A binder for this site on an SMI1/KNR4 family protein from Gammaproteobacteria has to satisfy two kinds of chemistry at once. The surface, made mostly of loops, mixes aromatic and aliphatic side chains with acidic groups and exposed backbone. Covering the greasy parts is favorable, but any polar group stripped of its water along the way needs a new partner.

Target sequence: MDTTKLSDTKLAALSAAHPTLPSEYFAYLRDVGWGEAVSGRMIYSGPVAPQDVYGATFSRTDIVLLGDDLQGYCFGYDRTASAYGETTPSGDWQAWPADKGLRHHVGA

Starting binder, a 78-residue miniprotein: LKRLKRQLKILKKAYGPDEPRVIIRALKRLVKIYVEGSPENTGEVLEVSRRVKDDDDSEEAAEELMKALEKYIKENEN

Predicted complex (target, then binder):
């Protein structure tokens, strides 16, 4: 695990820019940080638009990406469904079971 | 090779520019995942990856490793 905690200034900016993301995500960035999590999954320093990864043909505007496994699977958050999930290498979204949070899936 | 290109694209957009150490560690992991074990055109990128220390925090080292991976991708696309 090799992570860098976000400063209060950067967290405030992210929270203001992304009001529909869960407080758990911002707490993770504050308390654990971005970078290489215990599971080997990478946590981005902030949310990434799926269009930046999969191109303009990615039609979902309610999904943001929060990290990936360096092997073609990204994970993120669906702001409409209020659920974490993952994208396949082709960009197909699948929600994770609602009974587990971000820290469980990244092994923090 | 498509996945490696995507991973470099993500790295450039997703990781904070002020922490070269995290960038270097991610790049070294990409070399391990996608280049180690490949039969072709691996010498330069493997040499750079081994030379750059795991705890290196130099912007220059991050740039050098990034460029080596980009060259590897270009050489192996054709």

Everything said here about structures and binding comes from computed predictions, not measurements.

The binder met the target with its first two helices and the loop between them. In each trial, a script made substitutions in the best design so far, called the reference.

## Trial 1: Arg3 and Arg21

The Arg3Thr/Arg21Met variant was predicted to bind much less tightly than the reference, at this point the starting design. In helix 1, Arg3 had lain against target Pro89 and hydrogen-bonded to the backbone of Gln71. In helix 2, Arg21 had formed a salt bridge with target Asp2. Methionine cannot supply that charge, but the variant had no reliable bound structure to show which substitution mattered.

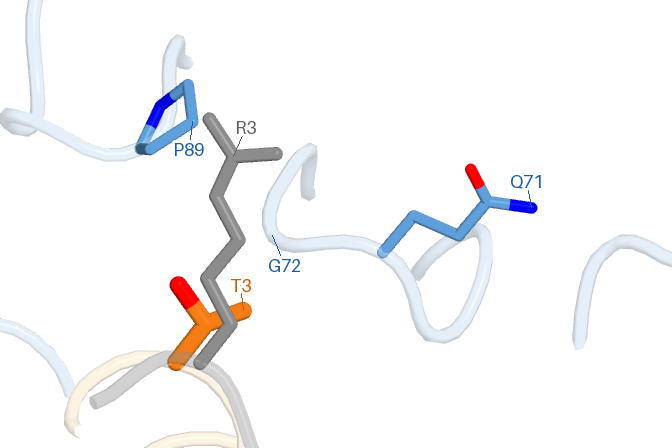
Arg3Thr near target Gln71, Gly72 and Pro89, with the old side chain in gray, the new one in orange and target residues in blue. Each close-up shows one of several predicted models, with close polar atoms joined by dashes; some don't hold up in repeat predictions, and the text doesn't count them.

## Trial 2: Tyr15 and Asp18

Tyr15Gln/Asp18Ser made the modelled binder far less sticky toward the target, with no convincing placement. Both positions lie in the connecting loop. Tyr15 had nestled against target Trp34, Met42 and Tyr44, while Asp18 had paired with target Lys10. Losing an aromatic ring and a charge together probably deprived the loop of much of its grip.

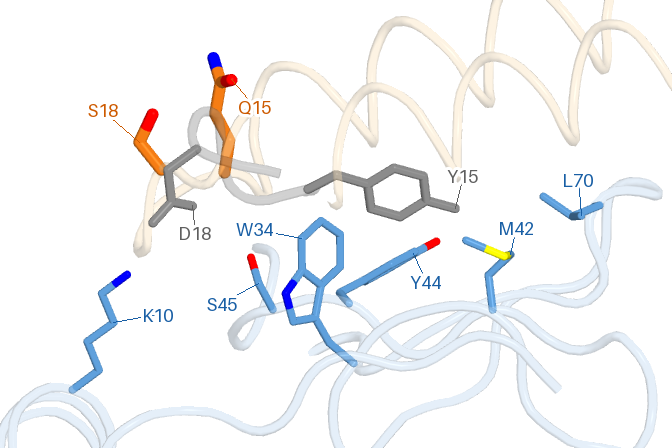
Tyr15Gln/Asp18Ser beside target Lys10, Trp34, Met42 and Tyr44.

## Trial 3: Leu30 and Tyr34

When Leu30Arg/Tyr34Leu was introduced, the predicted complex was much weaker and its geometry uncertain. Both original helix 2 residues had touched target Leu70, and the binder's Tyr34 had also hydrogen-bonded to its backbone. Arginine brings a charge to a nonpolar contact and leucine has no hydroxyl to offer, so either could have been responsible.

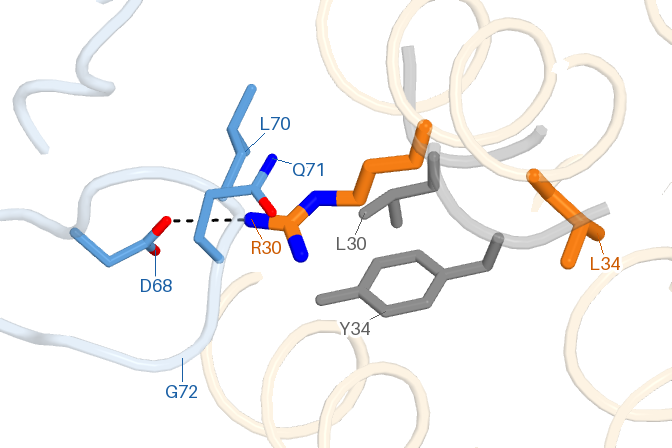
Leu30Arg/Tyr34Leu near target Asp68, Leu70 and Gln71.

## Trial 4: Arg3 and Ile10

For Arg3Glu/Ile10Thr, computed binding was far weaker than for the reference, and no trustworthy arrangement emerged. The binder's Ile10, in helix 1, had rested on target Tyr44 and Val53. Threonine is smaller and more polar, and likely covered them poorly. Glutamate, meanwhile, could not donate Arg3's hydrogen bond to the target's Gln71 backbone.

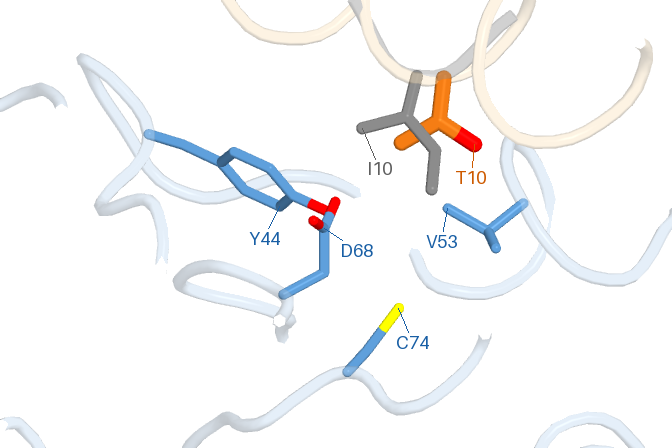
Ile10Thr with target Tyr44, Val53, Asp68 and Cys74.

## Trial 5: Lys9 and Tyr15

The Lys9His/Tyr15Val variant was expected to hold the target much less tightly, and could not be placed with confidence. Lys9, in helix 1, had hydrogen-bonded to the backbone of target Asp52. Valine kept position 15 hydrophobic but lacks tyrosine's reach across target Trp34, Met42 and Tyr44. Together with trial 2, this suggested a need for a large ring, though neither trial changed Tyr15 alone.

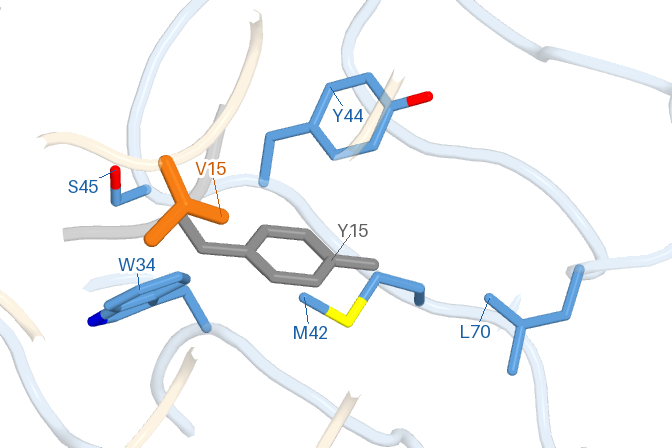
Tyr15Val facing target Trp34, Met42 and Tyr44.

## Trial 6: Arg3 and Val22

Arg3Ile/Val22Ile rendered the binder far stickier in the prediction. In helix 2, Val22 had touched only target Trp34, whereas Ile22, one carbon larger, also reached Thr3 and Gly35. Ile3 gave up arginine's hydrogen bond and merely grazed target Gln71, Gly72 and Pro89, and the binder's Ile33 lost touch with target Leu70.

Fuller packing at position 22 is the likelier explanation, although the substitutions were not separated. Arg3's hydrogen bond was evidently dispensable in this combination. Both substitutions entered the reference.

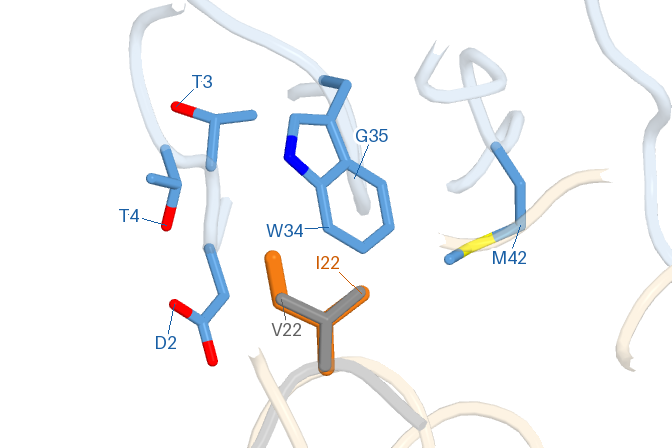
Val22Ile among target Thr3, Trp34 and Gly35.

## Trial 7: Ala14 and Ile33

With Ala14Met/Ile33Ser, the modelled complex was much weaker than the new reference. At the end of helix 1, Ala14 had sat against target Tyr44 and made backbone hydrogen bonds with Ser45. Met14 still touched Tyr44 but lost those bonds, and the binder's Tyr15 lost all its packing, although Ile23 reached target Trp34. In helix 2, Ser33 dropped isoleucine's contact with target Gln71. The bulkier residue at 14 may have pushed the loop out of place.

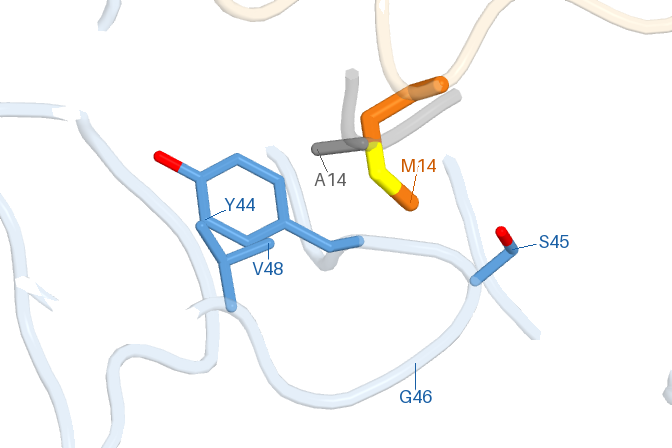
Ala14Met beside target Tyr44, Ser45, Gly46 and Val48.

## Trial 8: Gln7 and Ala14

Gln7Val/Ala14Leu was also computed to bind far less strongly. Val7, in helix 1, kept glutamine's contact with target Leu70. Leu14 behaved like methionine: it touched target Tyr44, but the Ser45 hydrogen bonds and the binder's Tyr15 packing disappeared. New contacts from the binder's Ile3, Ile22 and Ile23 did not compensate. The same damage with different partner substitutions pointed to crowding at position 14.

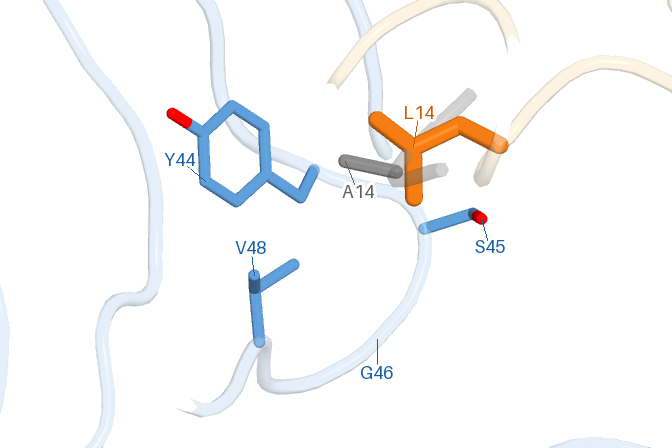
Ala14Leu next to target Tyr44, Ser45, Gly46 and Val48.

## Trial 9: Ile10 and Ile33

The Ile10Glu/Ile33Thr variant was predicted to bind much less tightly, with no dependable bound structure. Glutamate put a charge where isoleucine had covered target Tyr44 and Val53, near the acidic Asp68, and burying it there would probably be costly. Threonine also shrank the side chain that had met target Gln71.

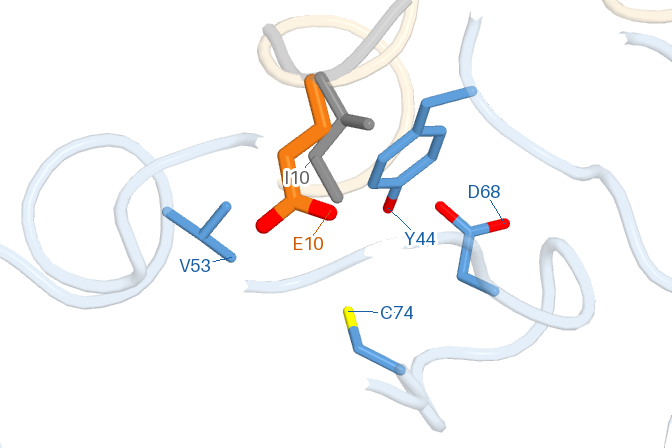
Ile10Glu, laid onto the earlier design's pose, with target Tyr44, Val53, Asp68 and Cys74.

## Trial 10: Lys9 and Asp18

Lys9Tyr/Asp18Arg sharply reduced the binder's predicted stickiness. Tyr9 only brushed target Asp52, as lysine did in this reference. Arg18 lost the salt bridge to target Lys10 and found no lasting partner. The binder's Lys13 also stopped packing on target Asp52, and Ala14 lost its backbone-to-backbone bond with target Ser45. Reversing the charge near a target lysine plausibly unsettled the loop.

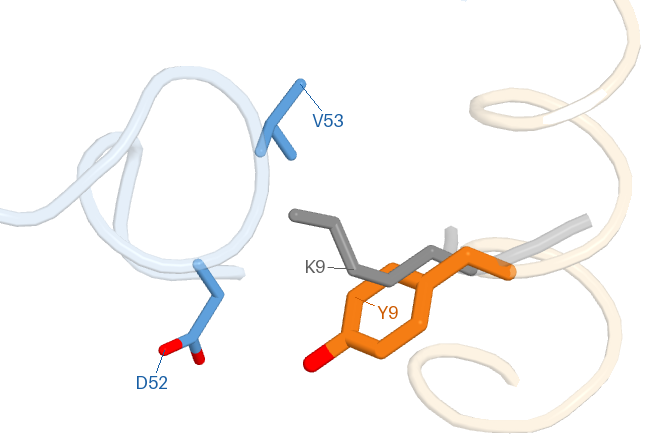
Lys9Tyr near target Asp52 and Val53.

## Trial 11: Gly16 and Arg25

Introducing Gly16Asp/Arg25Lys tightened the predicted complex. In the loop, Asp16 kept glycine's backbone hydrogen bond to target Ser45, while adding a salt bridge to Lys10 and packing against Trp34. In helix 2, Lys25 preserved arginine's salt bridges to target Asp2 and Glu36 and now also lay against the latter. The binder's Ile3 settled onto target Gln71.

The added charge pair offers a reasonable explanation, though lysine may have contributed. Both substitutions were carried forward.

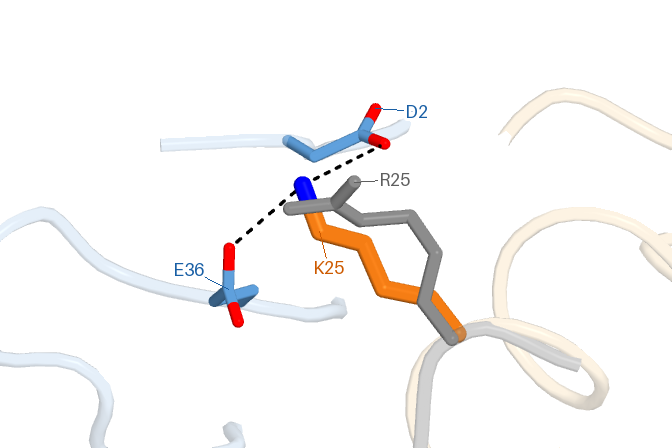
Arg25Lys with target Asp2 and Glu36.

## Trial 12: Glu36 and Pro39

The Glu36Ala/Pro39Ser variant bound about as strongly as the reference in the model. These two binder positions lie in the loop after helix 2, and neither made lasting contact with the target before or after substitution. The reference stayed as it was.

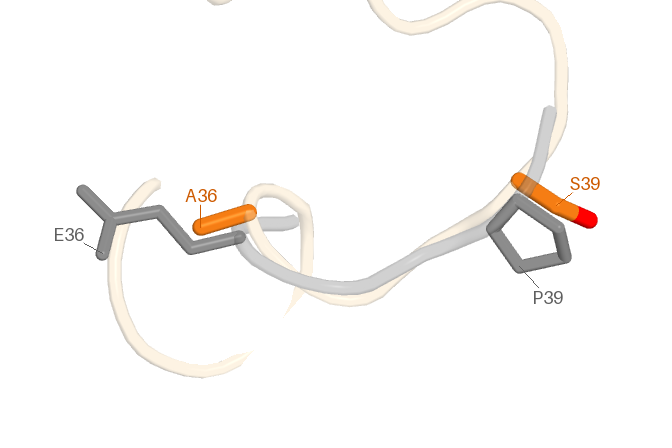
Glu36Ala/Pro39Ser in the binder, with no target residue close enough to draw.

## Trial 13: Pro39 and Glu63

Pro39Ser/Glu63Asp was expected to bind about as well as the reference, and was not retained. The binder's position 63, in helix 4, had no steady target contact with either acid. Ser39 again had none, consistent with both positions lying outside the interface.

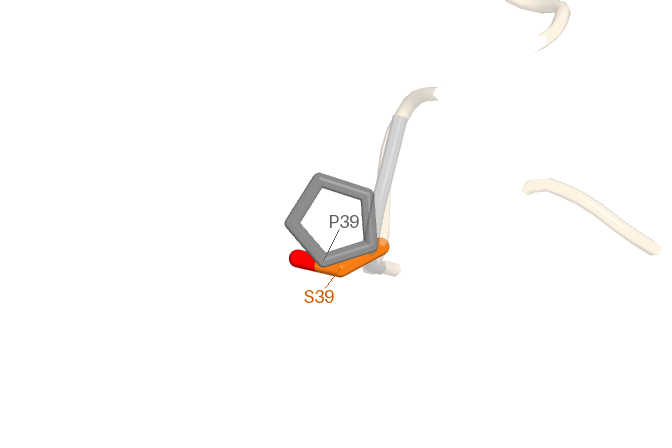
Pro39Ser, with no target residue near enough to appear.

## Trial 14: Ile10 and Arg21

Ile10Arg/Arg21Lys left the modelled binder far less sticky and without a credible docking position. Arg21 had paired with target Asp2 and, in this reference, hydrogen-bonded to Thr4. Lysine retained the charge, though perhaps not the geometry. The more drastic change was arginine against target Tyr44 and Val53. After threonine and glutamate, it suggested that the binder's position 10 tolerates polar side chains poorly, whatever their charge.

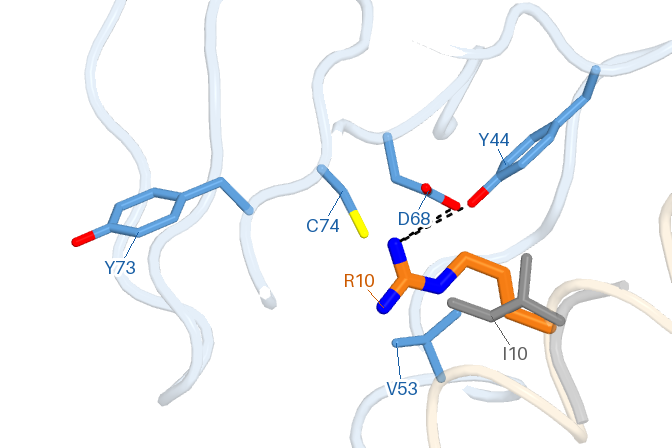
Ile10Arg among target Tyr44, Val53, Asp68 and Tyr73.

## Trial 15: Ile3 and Ile10

When Ile3Gln/Ile10Met was introduced, the computed complex was weaker, though the drop was smaller than in the other position 10 trials. Gln3 still touched target Gln71, and Met10 still covered Tyr44 and Val53, while the binder's Arg29 lost its packing on target Gly40. Keeping position 10 nonpolar may have preserved the binding mode, but the contacts did little to explain the decline.

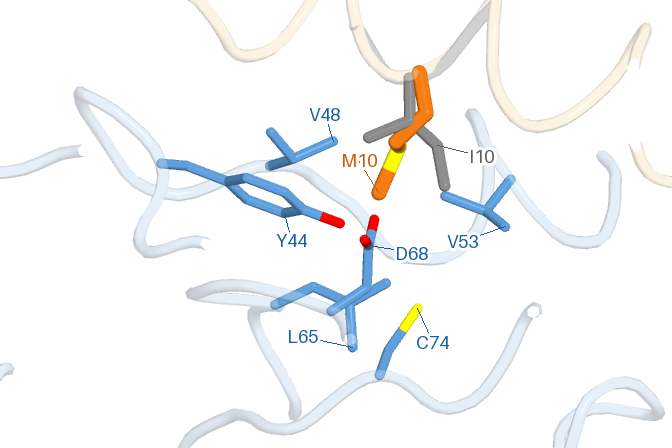
Ile10Met with target Tyr44, Val48, Val53 and Leu65.

## Trial 16: Lys13 and Glu75

The Lys13Ile/Glu75Leu variant was predicted to bind more strongly than the reference. In helix 1, Lys13 had packed against target Asp52 and formed a salt bridge with it. Ile13 gave up the bridge, kept the packing and reached target Val48. Position 75, in helix 4, had no lasting target contact in either form. Nonpolar packing may have been worth more than the charge pair, although an indirect effect of Leu75 remained possible. Both were kept.

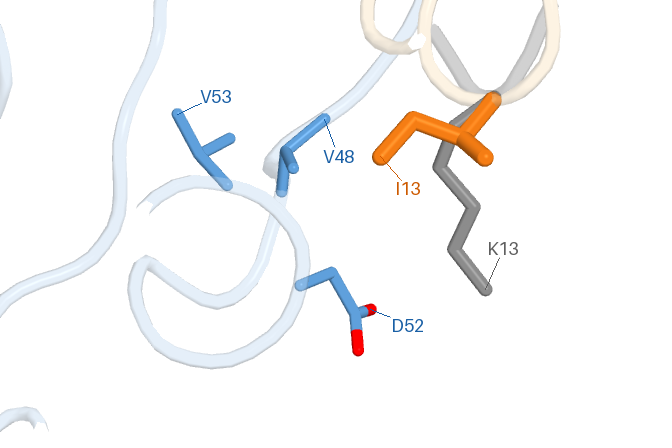
Lys13Ile beside target Val48, Asp52 and Val53.

## What this target wants

The best design came from trial 16 and carried Arg3Ile/Lys13Ile/Gly16Asp/Val22Ile/Arg25Lys/Glu75Leu. It was predicted to bind far better than the starting design, with a confidently modelled interface.

Final sequence: LKILKRQLKILKIAYDPDEPRIIIKALKRLVKIYVEGSPENTGEVLEVSRRVKDDDDSEEAAEELMKALEKYIKLNEN

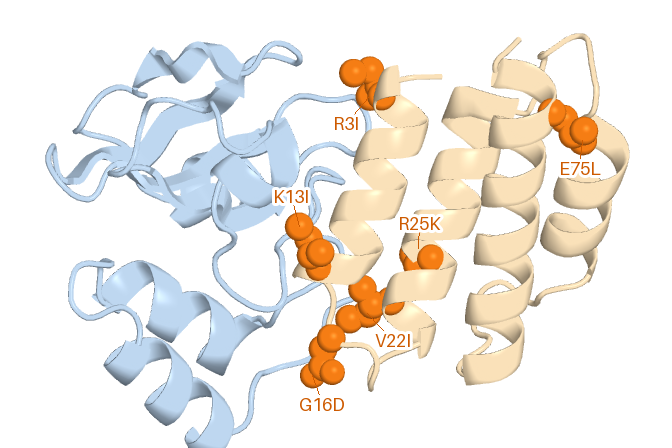
The final complex, with the target in pale blue, the binder in pale orange and side chains that differ from the start as orange spheres.

Since substitutions came in pairs, preferences at single positions remain inferences. The predictions favored a nonpolar center: binder Ile10 on target Tyr44 and Val53, Ile13 reaching Val48, the Tyr15 ring across Trp34, Met42 and Tyr44, and Ile22 against Thr3, Trp34 and Gly35. They favored a small residue at binder position 14, where alanine let the backbone bond to target Ser45. Farther along, binder Leu30 and Tyr34 met target Leu70, and Ile33 met Gln71.

Around this center, the favored designs matched charges. Binder Asp16 paired with target Lys10, as Asp18 had earlier, while binder Arg21, Lys25 and Arg29 served the acidic patch of target Asp2 and Glu36.

The predictions argued against polar or charged residues at binder position 10, bulk at 14, loss of the ring at 15, and a positive charge at 18 or 30. The substitutions tried at binder positions 36, 39 and 63 made little predicted difference.